# Minibinder mutations against an IS200-like transposase domain

The target is a transposase IS200-like domain-containing protein from an unclassified Candidatus Omnitrophota bacterium, and the sequence used may be just one domain of it. The site combines helical surfaces with a neighbouring strand and loops, and the binder is a helical protein of 77 residues. All structures and outcomes here come from prediction, with nothing measured.

Target sequence: MPRQARQLVDGGYYHIITRGIDRRRLFRYFKDYQFFLEVITKYLSKFKVAILHYCLMSNHVHLLVKVERKDDLPKFMQGILQVYASYFRKKYKSVGFVFQNRYKSRLIDNDNYLIECGRYIERNPLRENIITDLSTYRWSSFLFYAESNKDGIIKNANPLYLELAQTEKQRQEHYRDYVCISRPYEDIIDKALRIN

Starting binder: QDFSLDDFFEFLIALFERAENSSRRSRSSRRLLRELRRLDRRAKRRFRRHARSAEERGQYFALLFAFDVFEDFLERQ

The predicted pose of the binder on its target:
Amino acid sequence: MPRQARQLVDGGYYHIITRGIDRRRLFRYFKDYQFFLEVITKYLSKFKVAILHYCLMSNHVHLLVKVERKDDLPKFMQGILQVYASYFRKKYKSVGFVFQNRYKSRLIDNDNYLIECGRYIERNPLRENIITDLSTYRWSSFLFYAESNKDGIIKNANPLYLELAQTEKQRQEHYRDYVCISRPYEDIIDKALRIN
Amino acid sequence: QDFSLDDFFEFLIALFERAENSSRRSRSSRRLLRELRRLDRRAKRRFRRHARSAEERGQYFALLFAFDVFEDFLERQ
């Protein structure tokens, strides 16, 4: 039985998590990550959904999205996951489910921590110990915010990023410092979200 | 008593550990939600207008995020 979604709202921000069944790797090669992002791009043109932050890990995906029309979120997510699952099954000659149940979504109802949610998402590769420098991870939105890499995914920046400074260069510097500084208690949220 | 941001994180960790050790459908879950909500209100009263540096604002936002995630976790139990 799918969980009954919390009440969807127009213009809401959502933290989205989806993962492979039985902790299965969703992405095995460079082209798998690339294809998932291409599918996202195609579906962004069909629906009023904006990606603010993302991170593709080998066995799960984090998104922070803004959804203009509440009914677009399930359609957007179902579309991208179905297309990727079909690609995965064909490429790897796999049968059965690729993703574990439905995606998880959580409405962000306090704009004060919207940028902190983005920080949490982009630091995932550090918390998983697969990198030591965020600038080396290709499959997150960190490079869009911190290094001006236009990725074709993010069209509108996190609104709190825009408030960091008056110039884009200063916003990048402030954002880089904000995300790269390590803090105590960084694992506490992973425990609550049961990502591991 | 004047609790620090670190104190609030430690209270939250202890609360989470109690939640892991109890039934989701028991009186314990309802009590834990009430405690979490009291901690959340107290932290907001303490720090809402007190963030002076980028580090303090970031930690305060992290605490708010953690409270909301834990509330969602307890409600889904």
């Amino acid at each position: 039985m799918p969980r009954q979604a919390r009440q969807l709202v127009d213009g809401g921000y959502y933290h989205i998590i989806t993962r492979g069944i039985d902790r299965r790797r969703l992405f095995r090669y460079f082209k798998d990550y690339q294809f998932f992002l291409e599918v996202i791009t195609k579906y962004l043109s069909k629906f009023k959904v904006a990606i603010l932050h993302y991170c593709l890990m080998s066995n799960h995906v984090h998104l922070l999205v803004k959804v203009e029309r509440k009914d677009d979120l399930p359609k957007f997510m179902q579309g991208i996951l179905q297309v990727y699952a079909s690609y995965f099954r064909k490429k790897y000659k796999s049968v059965g489910f690729v993703f574990q149940n439905r995606y998880k979504s959580r409405l962000i109802d306090n704009d004060n921590y919207l940028i902190e949610c983005g920080r949490y998402i982009e630091r995932n590769p550090l918390r998983e110990n697969i990198i030591t420098d965020l600038s080396t991870y290709r499959w997150s939105s960190f490079l869009f915010y911190a290094e001006s890499n236009k990725d074709g995914i993010i069209k509108n920046a996190n609104p709190l990023y825009l408030e960091l400074a008056q110039t884009e260069k200063q916003r990048q510097e402030h954002y880089r410092d904000y995300v790269c500084i390590s803090r105590p208690y960084e694992d506490i949220i992973d425990k609550a979200l049961r990502i591991n | 008593q004047d609790f620090s941001l670190d104190d609030f994180f430690e209270f939250l960790i202890a609360l989470f550990e109690r939640a892991e050790n109890s039934s989701r459908r028991s009186r314990s879950s309802r009590r834990l939600l009430r405690e979490l909500r009291r901690l959340d209100r107290r932290a907001k009263r303490r720090f809402r207008r007190h963030a002076r540096s980028a580090e303090e604002r970031g930690q305060y936002f992290a605490l708010l995020f953690a409270f909301d995630v834990f509330e969602d976790f307890l409600e889904r139990q």

In the starting model, the binder's third helix lies across the target's Tyr113, Glu116, Cys117, Tyr120, Ile189, Ala192 and Leu193, with Arg106 and Asp109 to one side. Its first helix meets the target's Tyr185, Ile188, Lys191 and Ala192. Each variant is built on the baseline, meaning the best design up to that point, and compared with it.

## Phe16→Gln

Predicted binding is far weaker, and the mutation is dropped. The binder's Phe16, in the first helix, packs against the target's Lys191 and Ala192. With glutamine there, the model cannot place the binder reliably, so there are no new contacts to compare. A reasonable inference is that a flexible, polar amide is a poor substitute for a broad ring against the alanine and the hydrocarbon stem of the lysine.

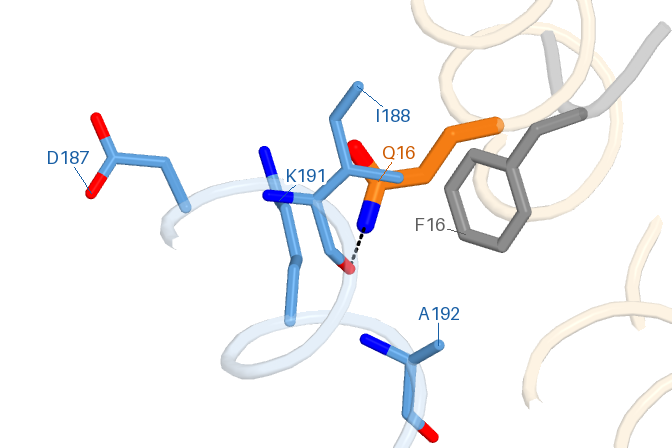
Phe16→Gln beside the target's Ile188, Lys191 and Ala192, with the old side chain in gray, the new one in orange and target residues in blue. Here and below, any dashes link polar atoms that lie close in one sampled model; some don't hold up in repeat predictions, and the text doesn't count them.

## Asp68→Asn

The modelled interface improves, and Asn68 enters the baseline. In the binder's third helix, Asp68 hydrogen-bonds to and packs against the target's Tyr113, but its negative charge sits near the target's Asp109. Asparagine keeps the Tyr113 interactions, packs against and hydrogen-bonds to the target's Arg106, and also bonds to the backbone of Leu107.

The amide probably suits this spot because it has nearly the same shape, carries no charge, and can donate hydrogen bonds as well as accept them. The gain comes even though the binder's Glu71 now lies near Asp109, and its Glu10 and Leu12 lose their target contacts.

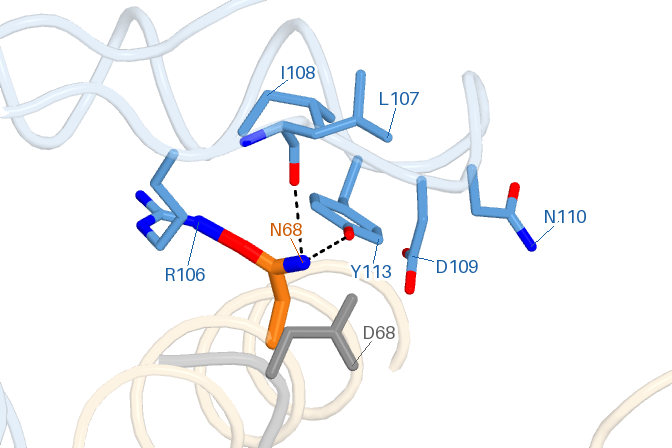
Asp68→Asn with the target's Arg106, Leu107, Asp109 and Tyr113.

## Val69→Leu

This variant is much less likely to bind, by the model, so valine stays. The binder's Val69 packs from the third helix against the target's Ile189 and Leu193. Leucine keeps both and reaches Arg106, while the neighbouring binder residue Asn68 loses its hydrogen bond to the target's Leu107 backbone. The longer side chain may crowd a space that valine already fills, disturbing the polar contacts next door.

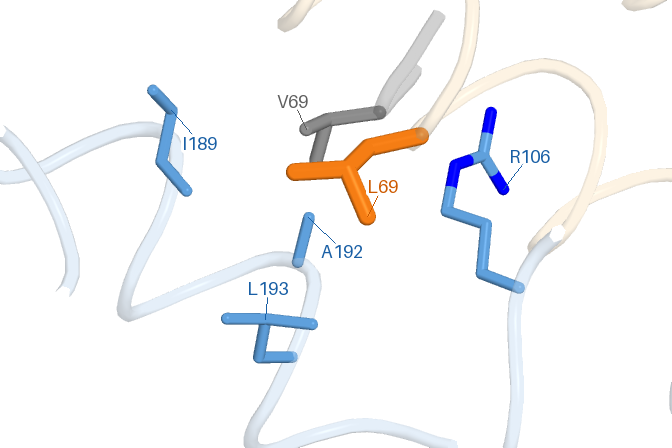
Val69→Leu among the target's Arg106, Ile189, Ala192 and Leu193.

## Phe65→Trp

Tryptophan underperforms in silico and is not kept. The binder's Phe65 sits in the middle of the third helix's contact face, against the target's Tyr113, Glu116, Cys117, Tyr120 and Ile189. Trp65 touches the same residues, but the binder's Asn68 loses its hydrogen bonds to Tyr113 and the Leu107 backbone. A new salt bridge from the binder's Asp72 to the target's Arg106 does not compensate. The larger ring seems to fit only by shifting its surroundings.

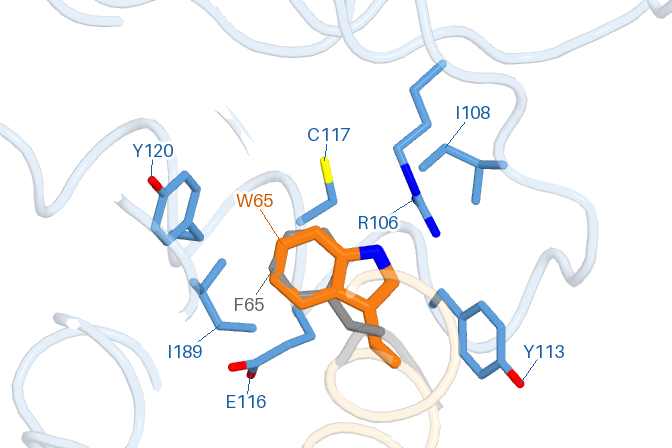
Phe65→Trp with the target's Tyr113, Glu116, Cys117, Tyr120 and Ile189.

## Phe16→Tyr

Predicted binding is stronger, and Tyr16 joins Asn68 in the baseline. The binder's Phe16 at this stage packs against the target's Ile188, Lys191 and Ala192; tyrosine retains Ile188 and Lys191. Elsewhere, the binder's Glu20 forms a salt bridge with the target's Arg194, its Phe73 packs against that arginine, and its Asp6 packs against the target's Tyr185.

Together with the glutamine result, this suggests that position 16 needs an aromatic ring but accepts a polar tip. The hydroxyl has no hydrogen bond to the target, so the benefit may come from how the binder settles near Arg194.

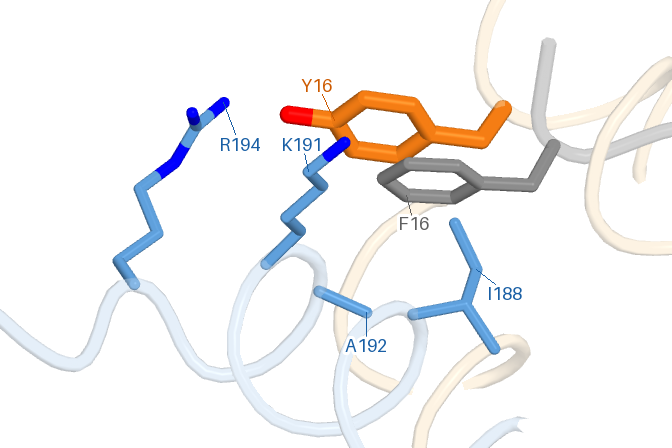
Phe16→Tyr near the target's Ile188, Lys191, Ala192 and Arg194.

## Ile13→Gln

Predicted binding is essentially unchanged, and the baseline keeps isoleucine. The binder's Ile13 packs from the first helix against the target's Tyr185 and Ile188. Glutamine holds only Ile188, and the binder's Asp6 also lets go of Tyr185. Glutamine's methylene groups may supply enough nonpolar surface here, and these Tyr185 contacts appear dispensable.

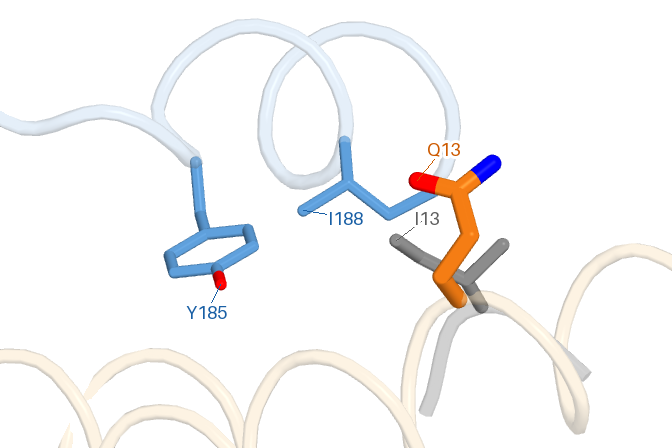
Ile13→Gln beside the target's Tyr185 and Ile188.

## Ile13→Ala and Ala62→Lys

The modelled interface deteriorates sharply, and neither mutation is retained. Where the binder's Ile13 packs against the target's Tyr185 and Ile188, alanine only grazes Ile188. In the third helix, the binder's Ala62 rests against the target's Glu116. Lysine keeps that packing and extends to the target's Arg183, bringing like charges together. The binder also loses its Asp6 contacts with Tyr185 and its Phe73 contact with Arg194.

Lost packing and charge repulsion are both plausible causes, and the paired change cannot separate them.

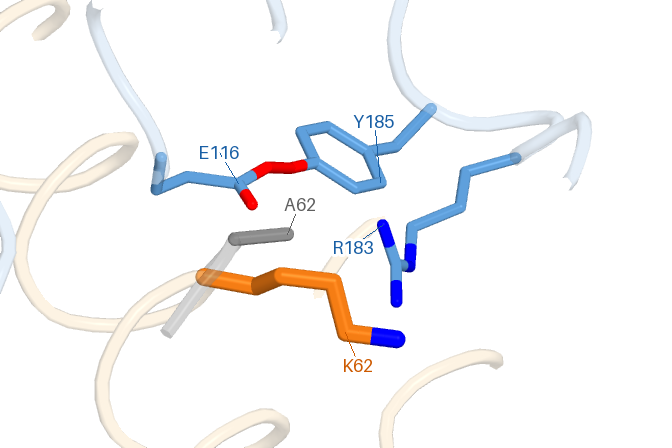
Ala62→Lys with the target's Glu116, Arg183 and Tyr185.

## Phe65→Trp alongside Tyr16

On the baseline containing Tyr16, tryptophan is again expected to hurt, and Phe65 remains. The larger ring keeps phenylalanine's target partners and adds Ile108. This time the losses fall in the binder's first helix: Ile13 and Tyr16 both come away from the target's Ile188, and Glu10 replaces Asp6 in hydrogen-bonding to Tyr185. In both backgrounds, then, tryptophan holds its own contacts while others loosen, which suggests a pocket better sized for phenylalanine.

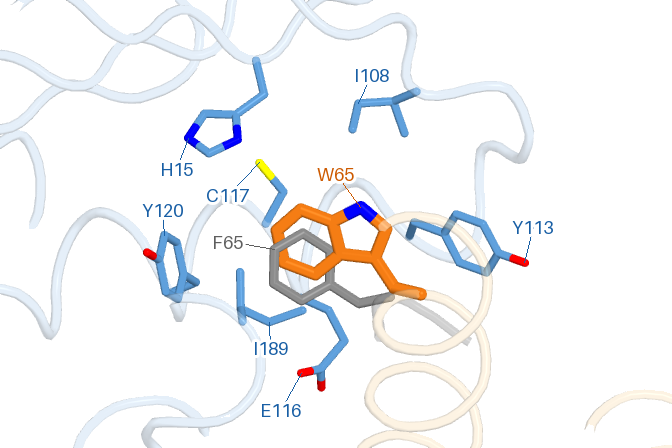
Phe65→Trp among the target's Ile108, Tyr113, Glu116, Cys117, Tyr120 and Ile189.

## Glu10→Ser

Serine performs about as well as glutamate in silico and is not adopted. The binder's Glu10, in the first helix, only brushes the target's Tyr185, and serine makes no consistent contact, so little is at stake locally. Farther away, the binder's Asp72 and Glu75 gain salt bridges to the target's Arg6 while its Phe73 leaves Arg194, with no clear net effect.

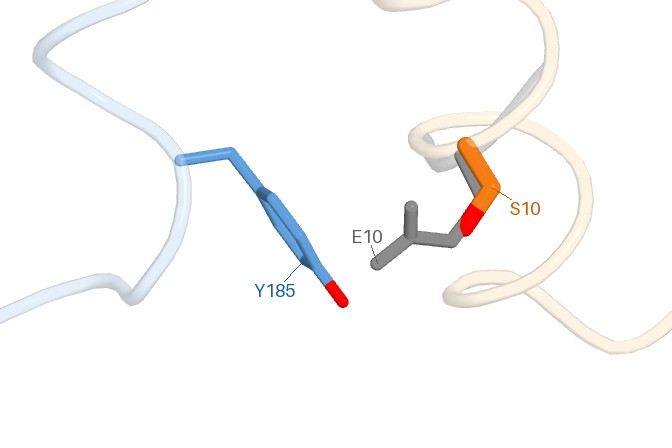
Glu10→Ser near the target's Tyr185.

## Asp6→Tyr

The model rates this variant level with the baseline, which keeps Asp6. Near the start of the binder's first helix, the aspartate packs against and hydrogen-bonds to the target's Tyr185. Tyrosine finds no lasting contact with the target. The lost bond probably contributes little, as is common at an interface edge where water competes for polar groups.

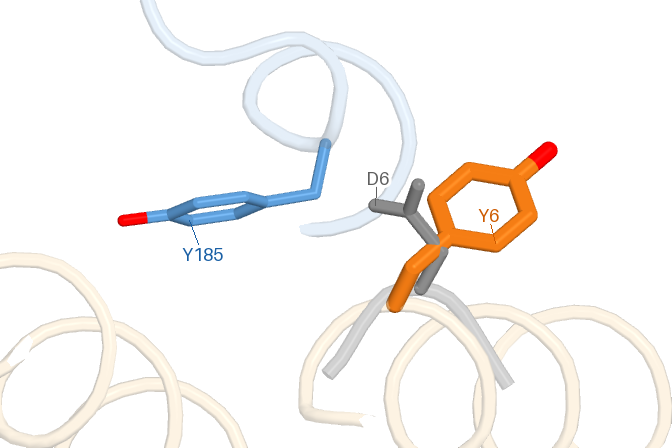
Asp6→Tyr near the target's Tyr185.

## Phe61→Gln

Predicted binding hardly moves, and Phe61 stays. This residue of the binder's third helix packs against the target's Asn112, whereas glutamine only skims Asn112, Tyr113 and Glu116. The binder's Glu71 and Glu75 also gain salt bridges to the target's Arg6. Either the ring at position 61 matters little or those bridges offset its loss.

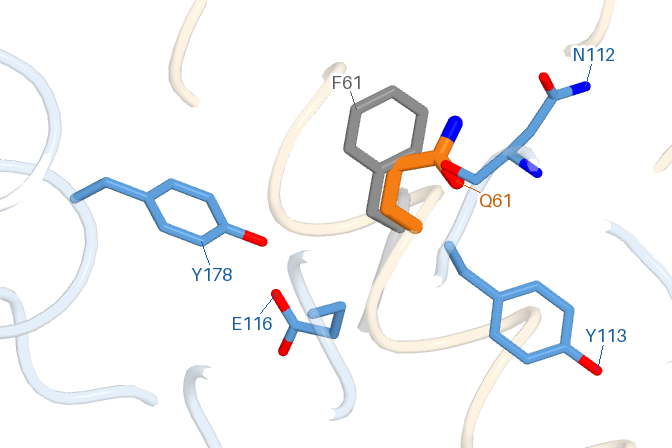
Phe61→Gln with the target's Asn112, Tyr113, Glu116 and Tyr178.

## Glu75→Met

The modelled interface is neither better nor worse, so the mutation is set aside. Near the end of the binder's third helix, Glu75 makes glancing contact with the target's Gln7, and methionine makes equally faint contact with the target's Ala5. There seems to be little surface here for a hydrophobic side chain to bury.

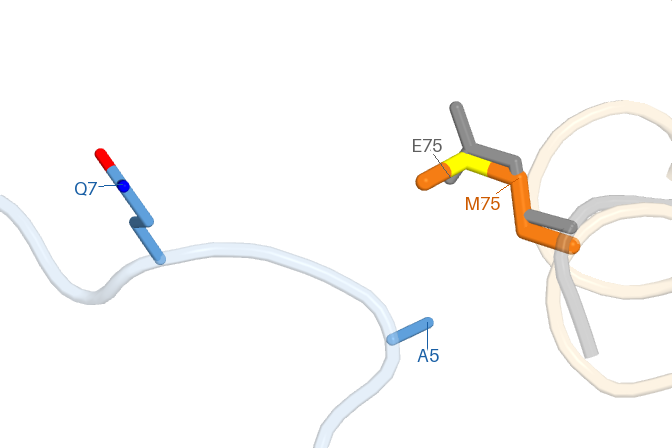
Glu75→Met near the target's Ala5 and Gln7.

## Glu10→Gln

The variant is about as likely to bind as the baseline, by the model, and Glu10 is kept. Glutamine turns the binder's marginal contact with the target's Tyr185 into a hydrogen bond. Since glutamate, serine and glutamine all fare alike, position 10 is probably too exposed for that bond to count for much.

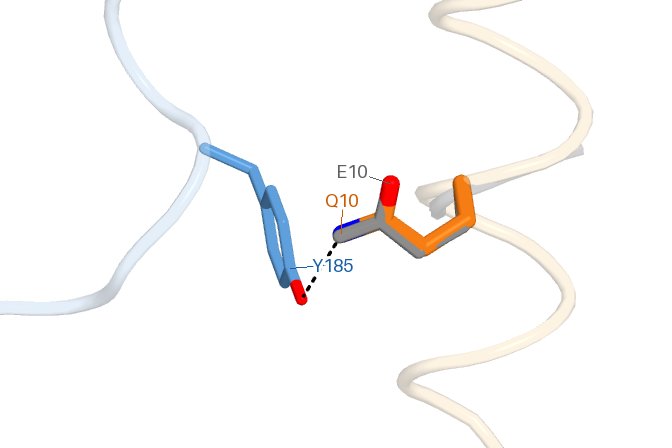
Glu10→Gln beside the target's Tyr185.

## Leu64→Val and Ala66→Pro

This pair underperforms badly in silico and is discarded. Both positions lie in the binder's third helix. Val64 packs against the target's Tyr113 as leucine does, but Pro66 contacts the target's Tyr185 in place of alanine's partner, Ile189. The whole binder shifts: its Phe9 and Ile13 meet the target's Pro184, Asp6 leaves Tyr185, and the salt bridge from Glu20 to Arg194 breaks.

Proline lacks the backbone NH needed for helical hydrogen bonding, so distortion beside Phe65 is a likely explanation. Valine also favors helices less than leucine does, however, and neither mutation is tested alone.

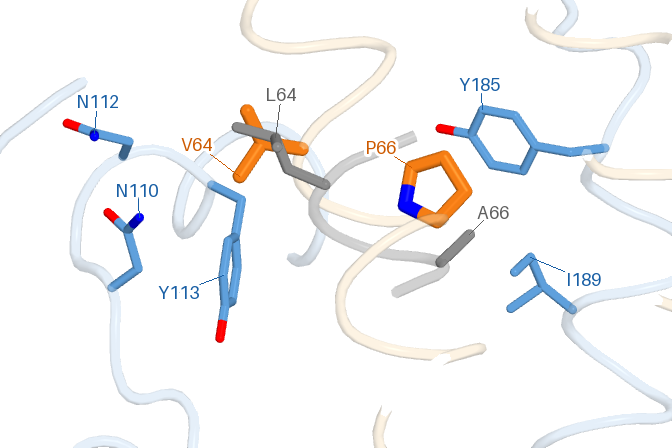
Leu64→Val and Ala66→Pro with the target's Asn112, Tyr113, Tyr185 and Ile189.

## Phe8→Ala and Ala62→Glu

The pair outperforms the baseline in silico, and both mutations are carried forward. Position 8 in the binder's first helix has no consistent target contact with either side chain. At position 62, glutamate preserves alanine's packing against the target's Glu116, then packs against Arg183 and forms a salt bridge with it. It also lies near the negative charges of the target's Glu116 and Glu186. Elsewhere, the binder's Glu75 pairs with the target's Arg6.

Attraction to Arg183 may outweigh the nearby repulsion, which would fit the poor result of the Lys62 variant. Both position 62 mutations come with a second change, though, and an indirect effect of Ala8 on the binder's fold cannot be excluded.

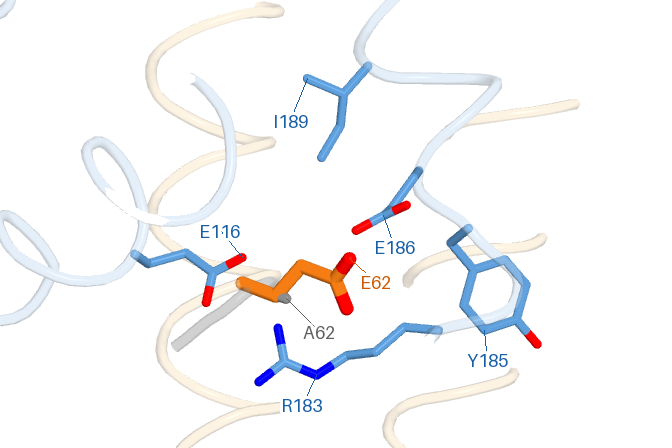
Ala62→Glu with the target's Glu116, Arg183, Tyr185 and Glu186.

## The resulting design

The best design overall carries Phe8→Ala, Phe16→Tyr, Ala62→Glu and Asp68→Asn. Its predicted binding is far stronger than that of the starting binder, and its interface is modelled with confidence.

Final binder: QDFSLDDAFEFLIALYERAENSSRRSRSSRRLLRELRRLDRRAKRRFRRHARSAEERGQYFELLFAFNVFEDFLERQ

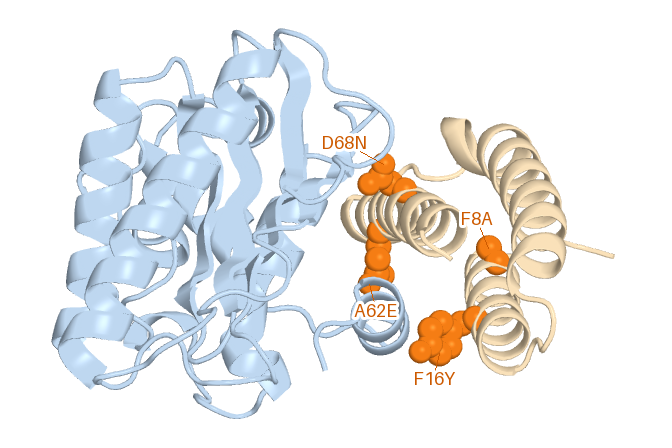
The whole final complex, with the target in pale blue, the binder in pale orange and the side chains that differ from the start as orange spheres.

## What this target wants from a binder

The predictions favor a closely fitted hydrophobic face on an unbroken third helix. The binder's Phe65 lies against the target's Tyr113, Cys117, Tyr120 and Ile189, and its Val69 against Ile189, Ala192 and Leu193. Enlarging these to tryptophan and leucine, respectively, is expected to hurt, even when contacts are added. Proline within this helix is best avoided, although the evidence comes from a double mutation.

Around that core, the model prefers an aromatic ring at binder position 16, tyrosine above phenylalanine, against the target's Ile188 and Lys191. At position 68 it prefers a neutral amide that can bond with the target's Arg106, Tyr113 and Leu107 backbone without presenting a negative charge to Asp109. More tentatively, it favors glutamate over lysine at position 62, facing the target's Arg183, and a side chain at position 13 long enough to reach Ile188.

Binder positions 6, 10, 61 and 75 tolerate the substitutions tried, and gaining or losing a peripheral hydrogen bond to the target's Tyr185 makes little difference to predicted binding.